The target is dynein regulation protein LC7 from Streptomyces, possibly just one domain of it, and the starting design is a 73-residue minibinder.

Target sequence: MSTPDLAWLMTQLRNDLPGCHNVLLTSSDGLLRASDEHFERGKAETLAALCSSLVSSSLAFGKLYDEGRSLRTVVIDLKRHQLAVVNAGAGSILAVVADADADPAMIGTAMMQMVEKLAEHLGTAARAPERTSS

Starting design: SKAKRRRDLEESRADFQNSLKGPKVLLKKQKREHKAAGGKTKAQIQSYINTVKEAIKQAKGMIAFFEREIAAL

The predicted pose of the binder on its target:
Amino acid sequence: MSTPDLAWLMTQLRNDLPGCHNVLLTSSDGLLRASDEHFERGKAETLAALCSSLVSSSLAFGKLYDEGRSLRTVVIDLKRHQLAVVNAGAGSILAVVADADADPAMIGTAMMQMVEKLAEHLGTAARAPERTSS
Amino acid sequence: SKAKRRRDLEESRADFQNSLKGPKVLLKKQKREHKAAGGKTKAQIQSYINTVKEAIKQAKGMIAFFEREIAAL
């Protein structure tokens, strides 16, 4: 807990989420920023590249139906795995790969909690009212 | 309106243009790693290369689509 680097945070999310295989943080340009310590490097980099294109397509879809940049979450449900991708703020994208039968609600909650933790690391302090008690 | 539609198309094009920066750099790295590798590792890197090439191709296709839509306004 006293080592607050991004790789450590990705590893924590992986370990705390039942059925989770891997976690990464990437930028919108597809450059990997961090990944959990068990994520094979080549696969992590490849997934980061896929996430940037996926998010761009999802944002374009949103413009057909919603105003502005309305993307919240992308989910890809495969035979044995699922991918969840969320906007992590500050031009970052958080992605989780988990078992297909992992609980999507738990995945969503854990990812949102991680986005809040990442805000302190990514310099989004201007959003402090969301993190302070009323 | 035509102005809003143009702005949306231009933003989508810019998003895809930006999304290619990392994958292009990665592909060069993967090709160097592939050349140096052998056996099972080389085959695995080739699979990663194929995936990244396809992502780049799809993004370029989307850029071309948006360019045509903007030109048609």
């Amino acid at each position: 807990m006293s080592t607050p680097d991004l790789a450590w945070l990705m590893t924590q999310l992986r370990n705390d989420l039942p059925g989770c295989h891997n976690v990464l943080l990437t930028s919108s340009d597809g450059l990997l920023r961090a990944s959990d310590e068990h994520f094979e490097r080549g696969k992590a980099e490849t997934l980061a590249a896929l996430c940037s294109s996926l998010v761009s397509s999802s944002l374009a879809f949103g413009k057909l139906y919603d105003e502005g940049r309305s993307l919240r979450t992308v989910v890809i449900d495969l035979k044995r795995h699922q991918l969840a991708v969320v906007n992590a703020g500050a031009g970052s994208i958080l992605a989780v790969v988990a078992d297909a039968d992992a609980d999507p609600a738990m995945i969503g909650t854990a990812m949102m909690q991680m986005v809040e933790k990442l805000a302190e690391h990514l310099g989004t302090a201007a959003r402090a009212p969301e993190r302070t008690s009323s | 309106s035509k102005a809003k539609r143009r702005r949306d198309l231009e933003e989508s094009r810019a998003d895809f243009q930006n999304s290619l920066k990392g994958p292009k750099v990665l592909l060069k790295k993967q090709k160097r790693e592939h050349k140096a590798a052998g056996g099972k590792t080389k085959a695995q890197i080739q699979s990663y290369i194929n995936t990244v090439k396809e992502a780049i191709k799809q993004a370029k296709g989307m850029i071309a689509f948006f360019e045509r839509e903007i030109a048609a306004l």

The binder's first helix lies along a mostly helical target face, from Glu67, Arg69 and Lys63 at one end, past Ser56 and Ala49, to Glu45 and Thr46. Its second helix meets the target around Glu40, Thr46 and Leu50. All structures and binding outcomes here are computational estimates, and none has been measured. Each step starts from the best design so far and is compared with it. Replacements are always in the binder.

## Step 1: Position 12

Problem: What does Ser12→Tyr do in the first helix?

Solution: Computed binding goes down sharply. Serine only grazes the target's Ala60 and Lys63, whereas tyrosine presses against both. Binder Asp8 gains a salt bridge to Lys63, but it and Glu11 lose their packing there, and binder Lys4 loses its salt bridge to target Glu67. The ring probably crowds its neighbours.

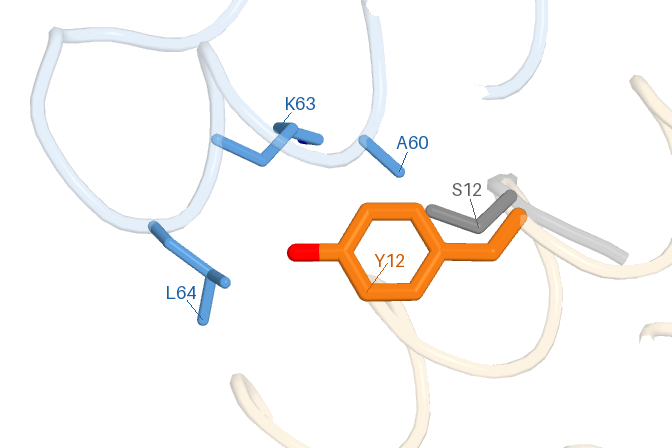
Ser12→Tyr near Ala60, Lys63 and Leu64, with the old side chain gray, the new one orange and target residues blue. Throughout, dashed lines are the polar contacts of just the one model drawn; the discussion ignores those that don't recur across predictions.

## Step 2: Positions 11 and 44

Problem: How does Glu11→Met + Gln44→Arg fare, with one replacement in each helix?

Solution: The pair comes out behind in the prediction. Methionine still rests against target Lys63 and Arg69 but cannot form glutamate's salt bridges to them, and the Lys4 bridge also goes. Arg44, like glutamine, only brushes target Glu40. The lost charge pairing is a plausible cause, though neither replacement is isolated.

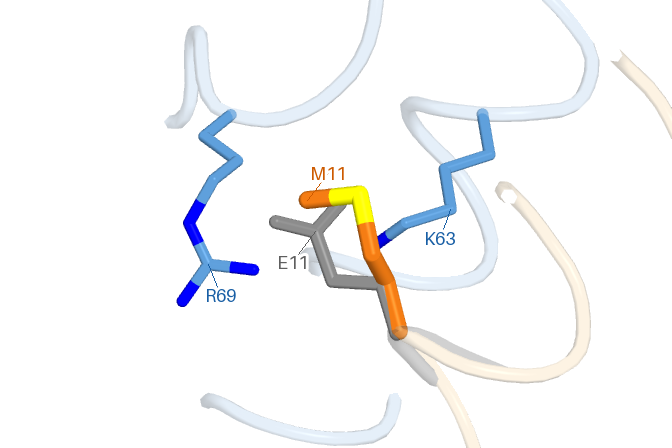
Glu11→Met beside target Lys63 and Arg69.

## Step 3: Position 23

Problem: What follows from Pro23→Thr, within the first helix?

Solution: It is predicted to be roughly neutral. Proline sits against target Ala49, while threonine only skims Ala49 and Asp29. Binder Val25 gains contact with target Leu31, but the Lys4 bridge is lost and binder Glu33 nears the like-charged target Glu45. These changes may cancel, and the starting design stays.

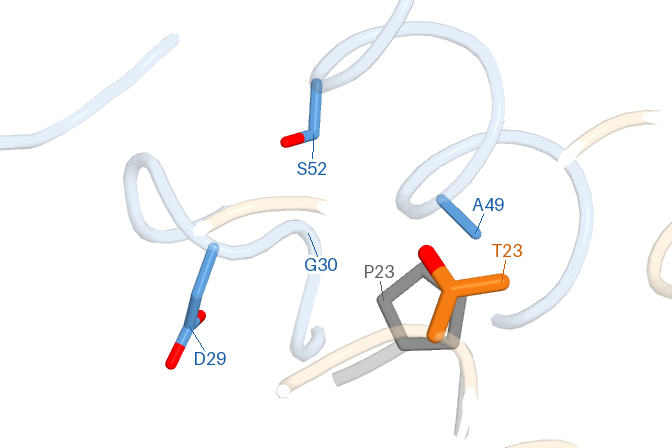
Pro23→Thr among target Asp29, Gly30, Ala49 and Ser52.

## Step 4: Positions 4 and 23

Problem: What happens with Lys4→Ile + Pro23→Gly?

Solution: This design comes out ahead in the prediction, and both replacements carry forward. Ile4 gives up the Glu67 salt bridge and has no steady target contact. Gly23 leaves Ala49 and just grazes Asp29. Binder Ser19 now hydrogen-bonds to target Ser56 as well as Ser52, and Val25 meets Leu31, although binder Gly22 loses a backbone bond to Asp29. The helix may settle better without proline, but neither replacement can take the credit alone.

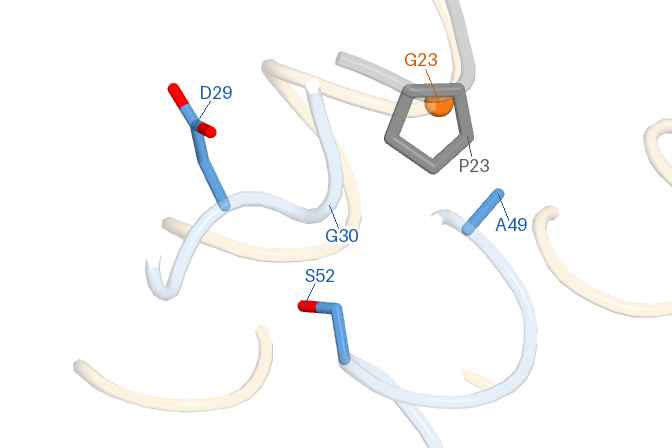
Pro23→Gly near target Asp29, Gly30, Ala49 and Ser52.

## Step 5: Position 23

Problem: What does a long, charged side chain do in Gly23→Lys?

Solution: The design is predicted to bind more tightly and becomes the best design so far. Where glycine hardly reaches the target, lysine lies against Ala49 and hydrogen-bonds to both its backbone and Ser53. A long hydrocarbon stem with a hydrogen-donating tip seems well suited to this patch. Binder Asp8 also gains a salt bridge to Lys63, while Asp15 and Ser19 lose their bonds to target Ser56.

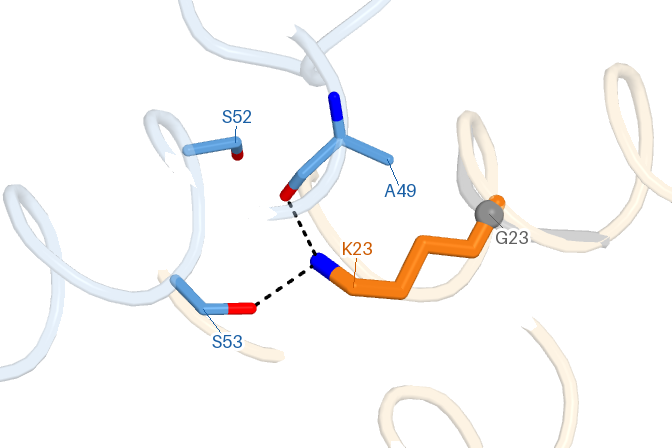
Gly23→Lys beside target Ala49, Ser52 and Ser53.

## Step 6: Position 48

Problem: How does the second helix respond to Tyr48→Thr?

Solution: Computed binding falls steeply. Tyrosine covers target Glu40, Gly42 and Lys43 and hydrogen-bonds to Glu40. Threonine has a hydroxyl too, but is apparently too short, making only glancing contact with Gly42 and Thr46. The binder also loses salt bridges from Asp8 and Asp15 and the hydrogen bond from Gln30 to target Thr46.

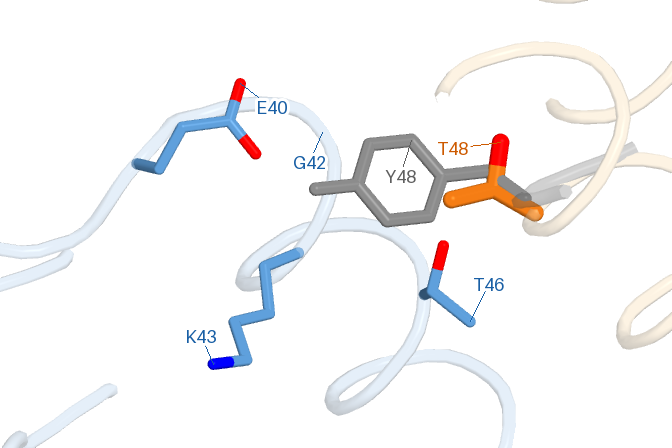
Tyr48→Thr near target Glu40, Gly42, Lys43 and Thr46.

## Step 7: Position 11

Problem: What is the effect of Glu11→Leu?

Solution: It is predicted to be strongly deleterious. Leucine lies against target Lys63, where glutamate makes a salt bridge. With no other contact changing, the loss of that charge pair is the likely reason.

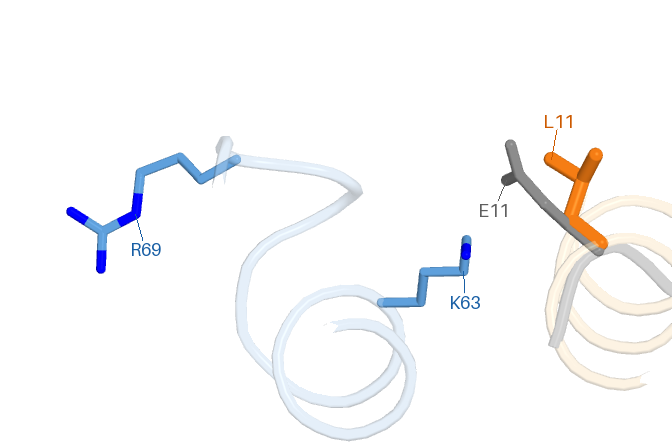
Glu11→Leu with target Lys63 and Arg69.

## Step 8: Positions 8 and 12

Problem: Where does Asp8→Trp + Ser12→Glu leave the design?

Solution: It lands far behind in the prediction. Trp8 scarcely reaches target Lys63, losing aspartate's packing and salt bridge. Glu12 makes its own bridge to Lys63, nestles against it and Ala60, and hydrogen-bonds to the Ala60 backbone. These contacts look favorable and do not explain so large a loss, which could come from either replacement.

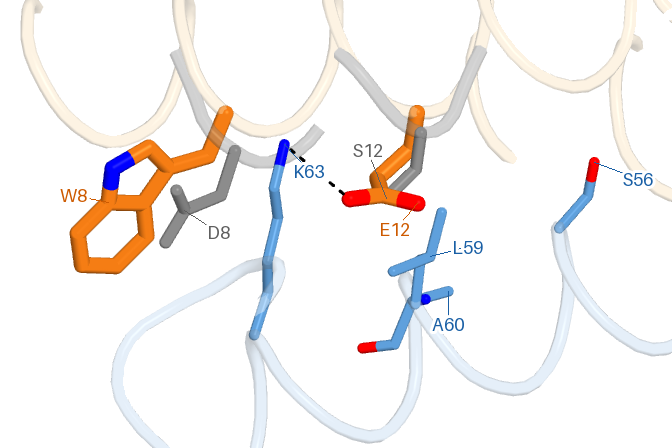
Asp8→Trp + Ser12→Glu near target Ser56, Leu59, Ala60 and Lys63.

## Step 9: Position 19

Problem: What does an extra methyl group do in Ser19→Thr?

Solution: Computed binding stays about level. Threonine keeps the hydrogen bond to target Ser52 and adds some packing against it. Either small hydroxyl side chain seems to serve, and serine is retained.

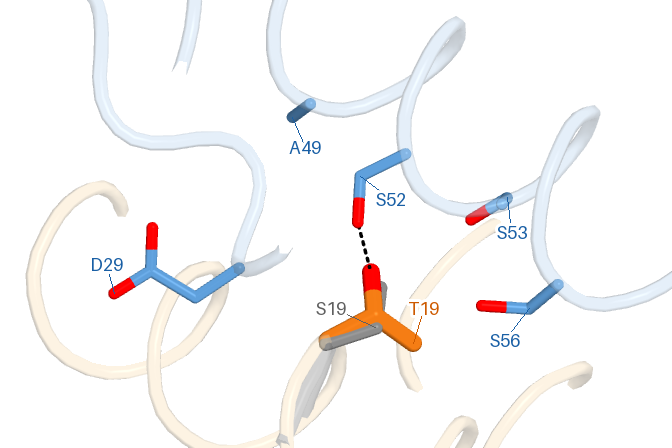
Ser19→Thr among target Asp29, Ala49, Ser52, Ser53 and Ser56.

## Step 10: Position 48

Problem: What comes of removing a hydroxyl with Tyr48→Phe?

Solution: The design is predicted to bind more weakly. The ring still covers target Gly42 and Lys43 and now meets Thr46, but both the packing and the hydrogen bond with Glu40 disappear. Binder Glu33 gains a salt bridge to target Arg41. The loss is milder than with threonine, suggesting that ring and hydroxyl both contribute.

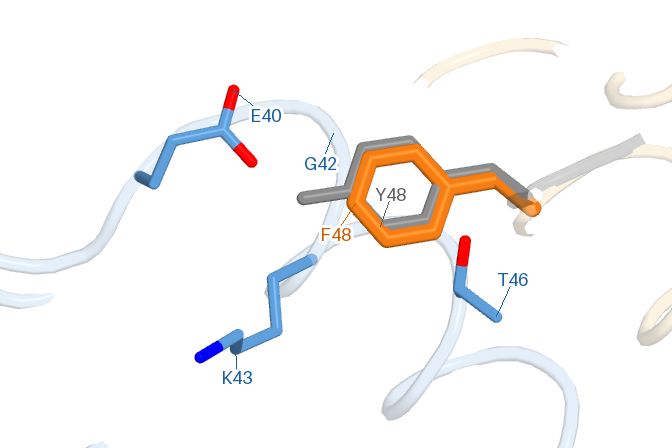
Tyr48→Phe beside target Glu40, Gly42, Lys43 and Thr46.

## Step 11: Positions 44 and 48

Problem: How does Gln44→Glu + Tyr48→Met perform in the second helix?

Solution: Computed binding drops a long way. Position 44 has no steady target contact before or after. Methionine reaches target Gly42 and Lys43 but loses Glu40, and the salt bridges from binder Asp8 and Asp15 vanish. A flexible chain may be a poor substitute for tyrosine, though Glu44 could share the blame.

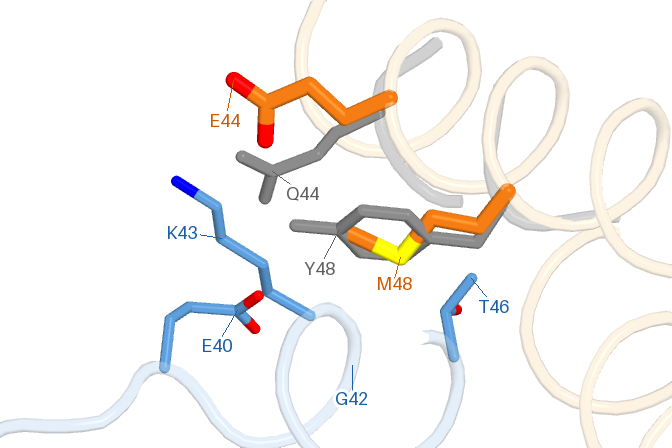
Gln44→Glu + Tyr48→Met near target Glu40, Gly42, Lys43 and Thr46.

## Step 12: Position 11

Problem: What about Glu11→Ile?

Solution: This variant is predicted to bind much more weakly. Isoleucine leans on target Arg69, and the salt bridge to Lys63 is gone. As with leucine, hydrophobic contact appears unable to replace a negative charge beside these basic residues.

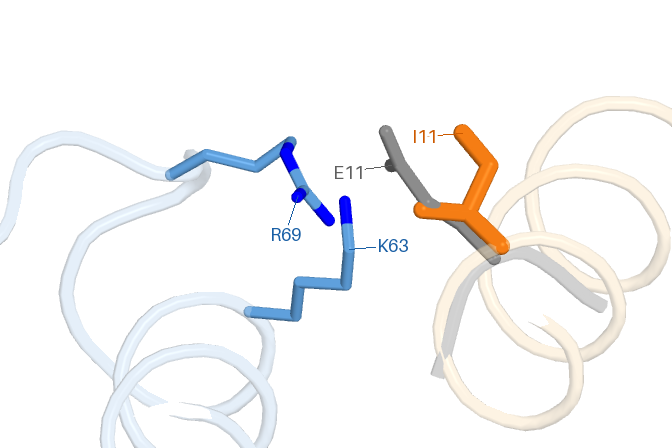
Glu11→Ile next to target Lys63 and Arg69.

## Step 13: Positions 23 and 26

Problem: What results from Lys23→Ile + Leu26→Phe?

Solution: The pair finishes far behind in the prediction. No reliable bound arrangement emerges, so the new contacts are unknown. Isoleucine cannot make lysine's hydrogen bonds to target Ala49 and Ser53, and phenylalanine is bulkier than the leucine resting against target Glu45. Either could be responsible.

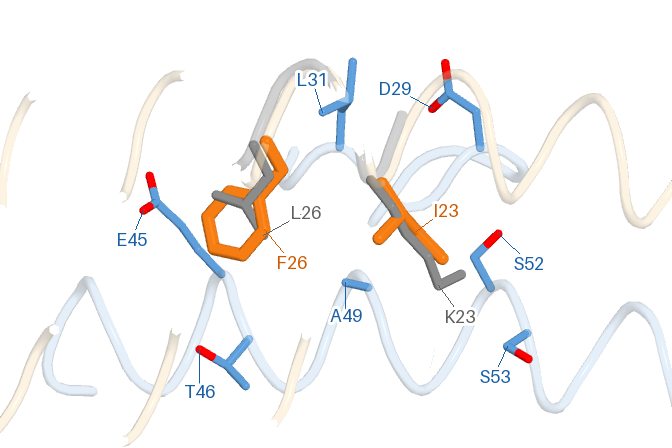
Lys23→Ile + Leu26→Phe with target Asp29, Leu31, Glu45, Thr46, Ala49 and Ser53.

## Step 14: Position 8

Problem: How does the design take Asp8→Ala?

Solution: Computed binding goes down. Alanine keeps contact with target Lys63 but has no charge for the salt bridge. That pairing seems useful, though less critical than the one from binder Glu11.

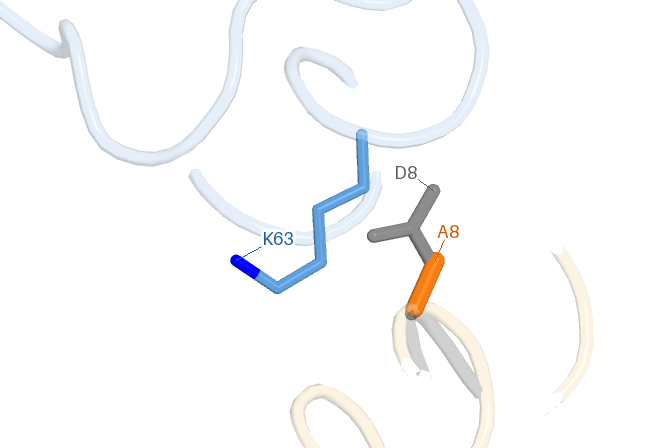
Asp8→Ala beside target Lys63.

## Step 15: Position 55

Problem: What does Ala55→Ile do in the second helix?

Solution: The predicted effect is heavily deleterious. Isoleucine presses against target Leu50, which alanine only brushes. However, binder Lys23 loses its bond to the Ala49 backbone and Asp8 loses its salt bridge. The added bulk may push the first helix out of position.

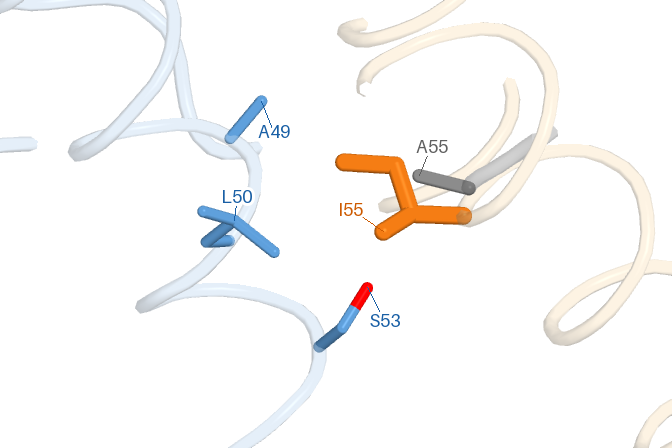
Ala55→Ile near target Ala49, Leu50 and Ser53.

## Step 16: Positions 8 and 11

Problem: What is the outcome of Asp8→Ile + Glu11→Leu?

Solution: Much weaker binding is predicted. Ile8 stays against target Lys63, Leu11 only skims Lys63 and Arg69, and both salt bridges to Lys63 are lost. Leu11 alone already causes a large predicted loss, so the share due to Ile8 is unclear.

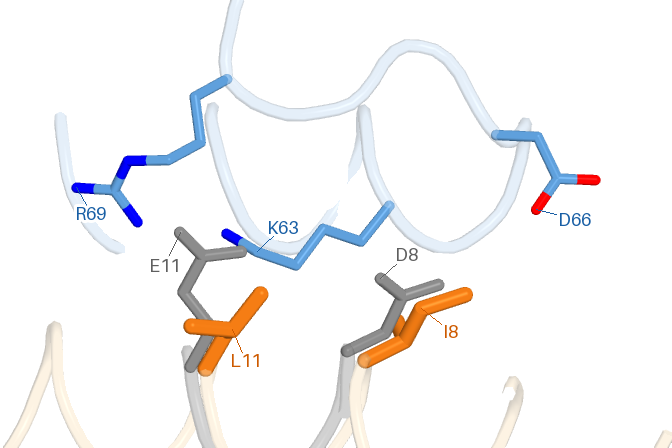
Asp8→Ile + Glu11→Leu near target Lys63, Asp66 and Arg69.

## Step 17: Positions 12 and 66

Problem: How does Ser12→His + Phe66→Leu compare?

Solution: It trails by a wide margin in the prediction. His12 makes fuller contact with target Ala60 and Lys63 than serine does, while Leu66, in the second helix, loses phenylalanine's light touch on Ala60. Crowding at position 12 would fit the tyrosine and glutamate variants, but Leu66 may also matter.

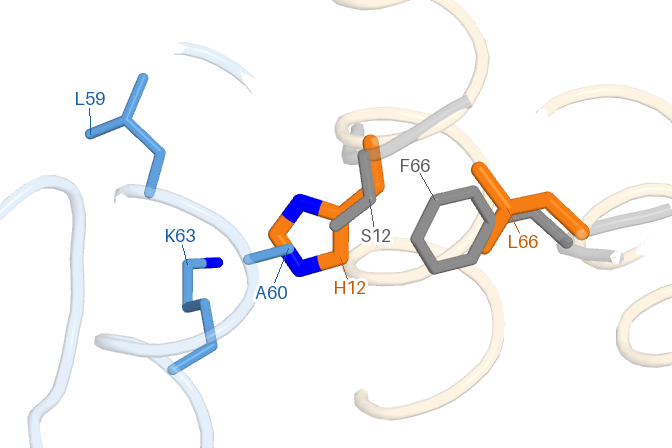
Ser12→His + Phe66→Leu beside target Leu59, Ala60 and Lys63.

## Step 18: Position 15

Problem: What happens when Asp15→Glu lengthens an acidic side chain?

Solution: The replacement is predicted to be deleterious. Aspartate pairs with target Arg69, whereas glutamate lies against Leu59 and pairs with Lys63. Binder Asp8 and Glu11 both lose their bridges to Lys63, so the longer acid seems to compete with its neighbours while abandoning its own partner.

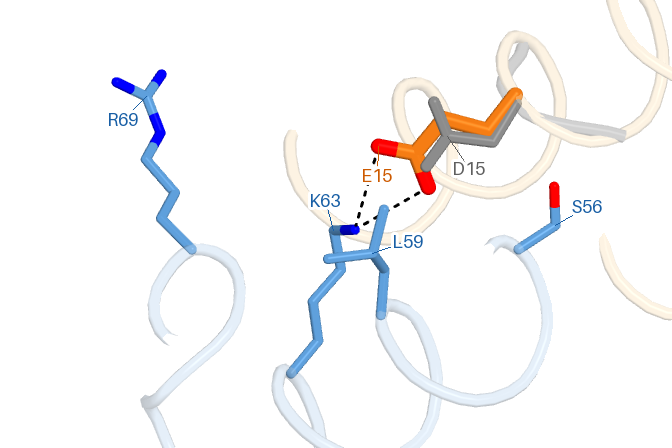
Asp15→Glu among target Ser56, Leu59, Lys63 and Arg69.

## Step 19: Positions 23 and 48

Problem: What do two amides do in Lys23→Gln + Tyr48→Gln?

Solution: Computed binding goes down greatly. Gln23 keeps the hydrogen bond to target Ser53 but loses Ala49. Gln48 keeps the bond to target Glu40 but packs only against Gly42. Binder Asp15 and Ser19 regain bonds to Ser56, while Asp8 loses its salt bridge. Hydrogen bonds without the accompanying packing may be insufficient, though the two effects cannot be separated.

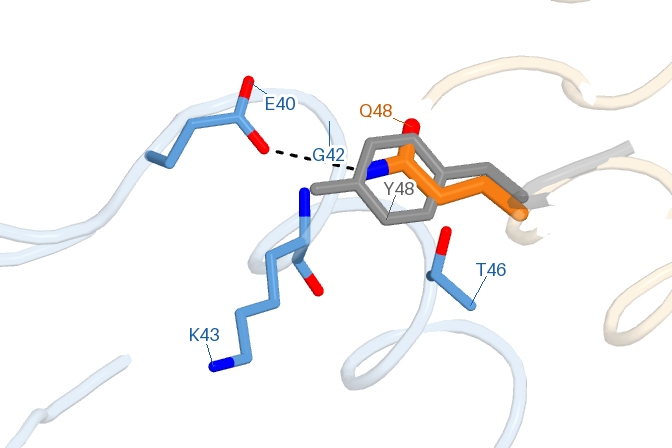
Tyr48→Gln near target Glu40, Gly42, Lys43 and Thr46.

## What the predictions favor

The best design overall comes from step 5 and differs from the start by Lys4→Ile + Pro23→Lys. It is predicted to bind much more tightly than the start, with a confidently modelled interface.

Final design: SKAIRRRDLEESRADFQNSLKGKKVLLKKQKREHKAAGGKTKAQIQSYINTVKEAIKQAKGMIAFFEREIAAL

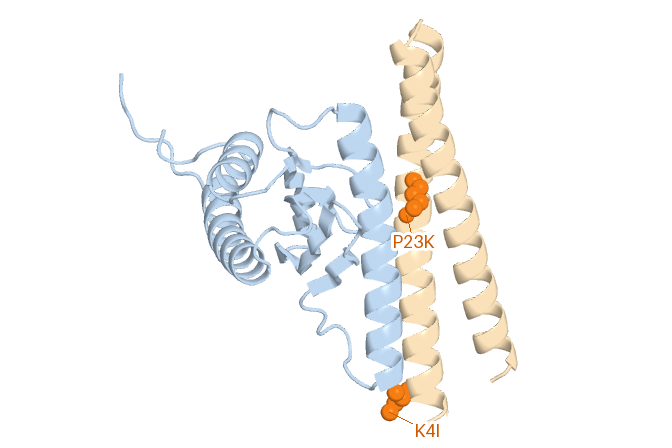
The final complex, with the target pale blue, the binder pale orange and side chains that differ from the start as orange spheres.

At one end, the predictions favor acids facing the target's basic patch: binder Asp8 and Glu11 for Lys63, and the short Asp15 for Arg69. In the middle, they favor serine or threonine at binder position 19 for target Ser52, and lysine at 23 to reach Ala49 and Ser53. At the other end, they favor tyrosine at 48, with its ring over target Gly42 and Lys43 and its hydroxyl bonded to Glu40.

Binder Phe16, Asn18, Val25, Leu26, Lys29, Gln30 and Thr51 add supporting contacts, but none is varied alone. The predictions argue against hydrophobic substitutes for the acids, a longer acid at 15, loss of the ring or hydroxyl at 48, and extra bulk at 12 or 55, where small residues appear to leave room for neighbouring contacts.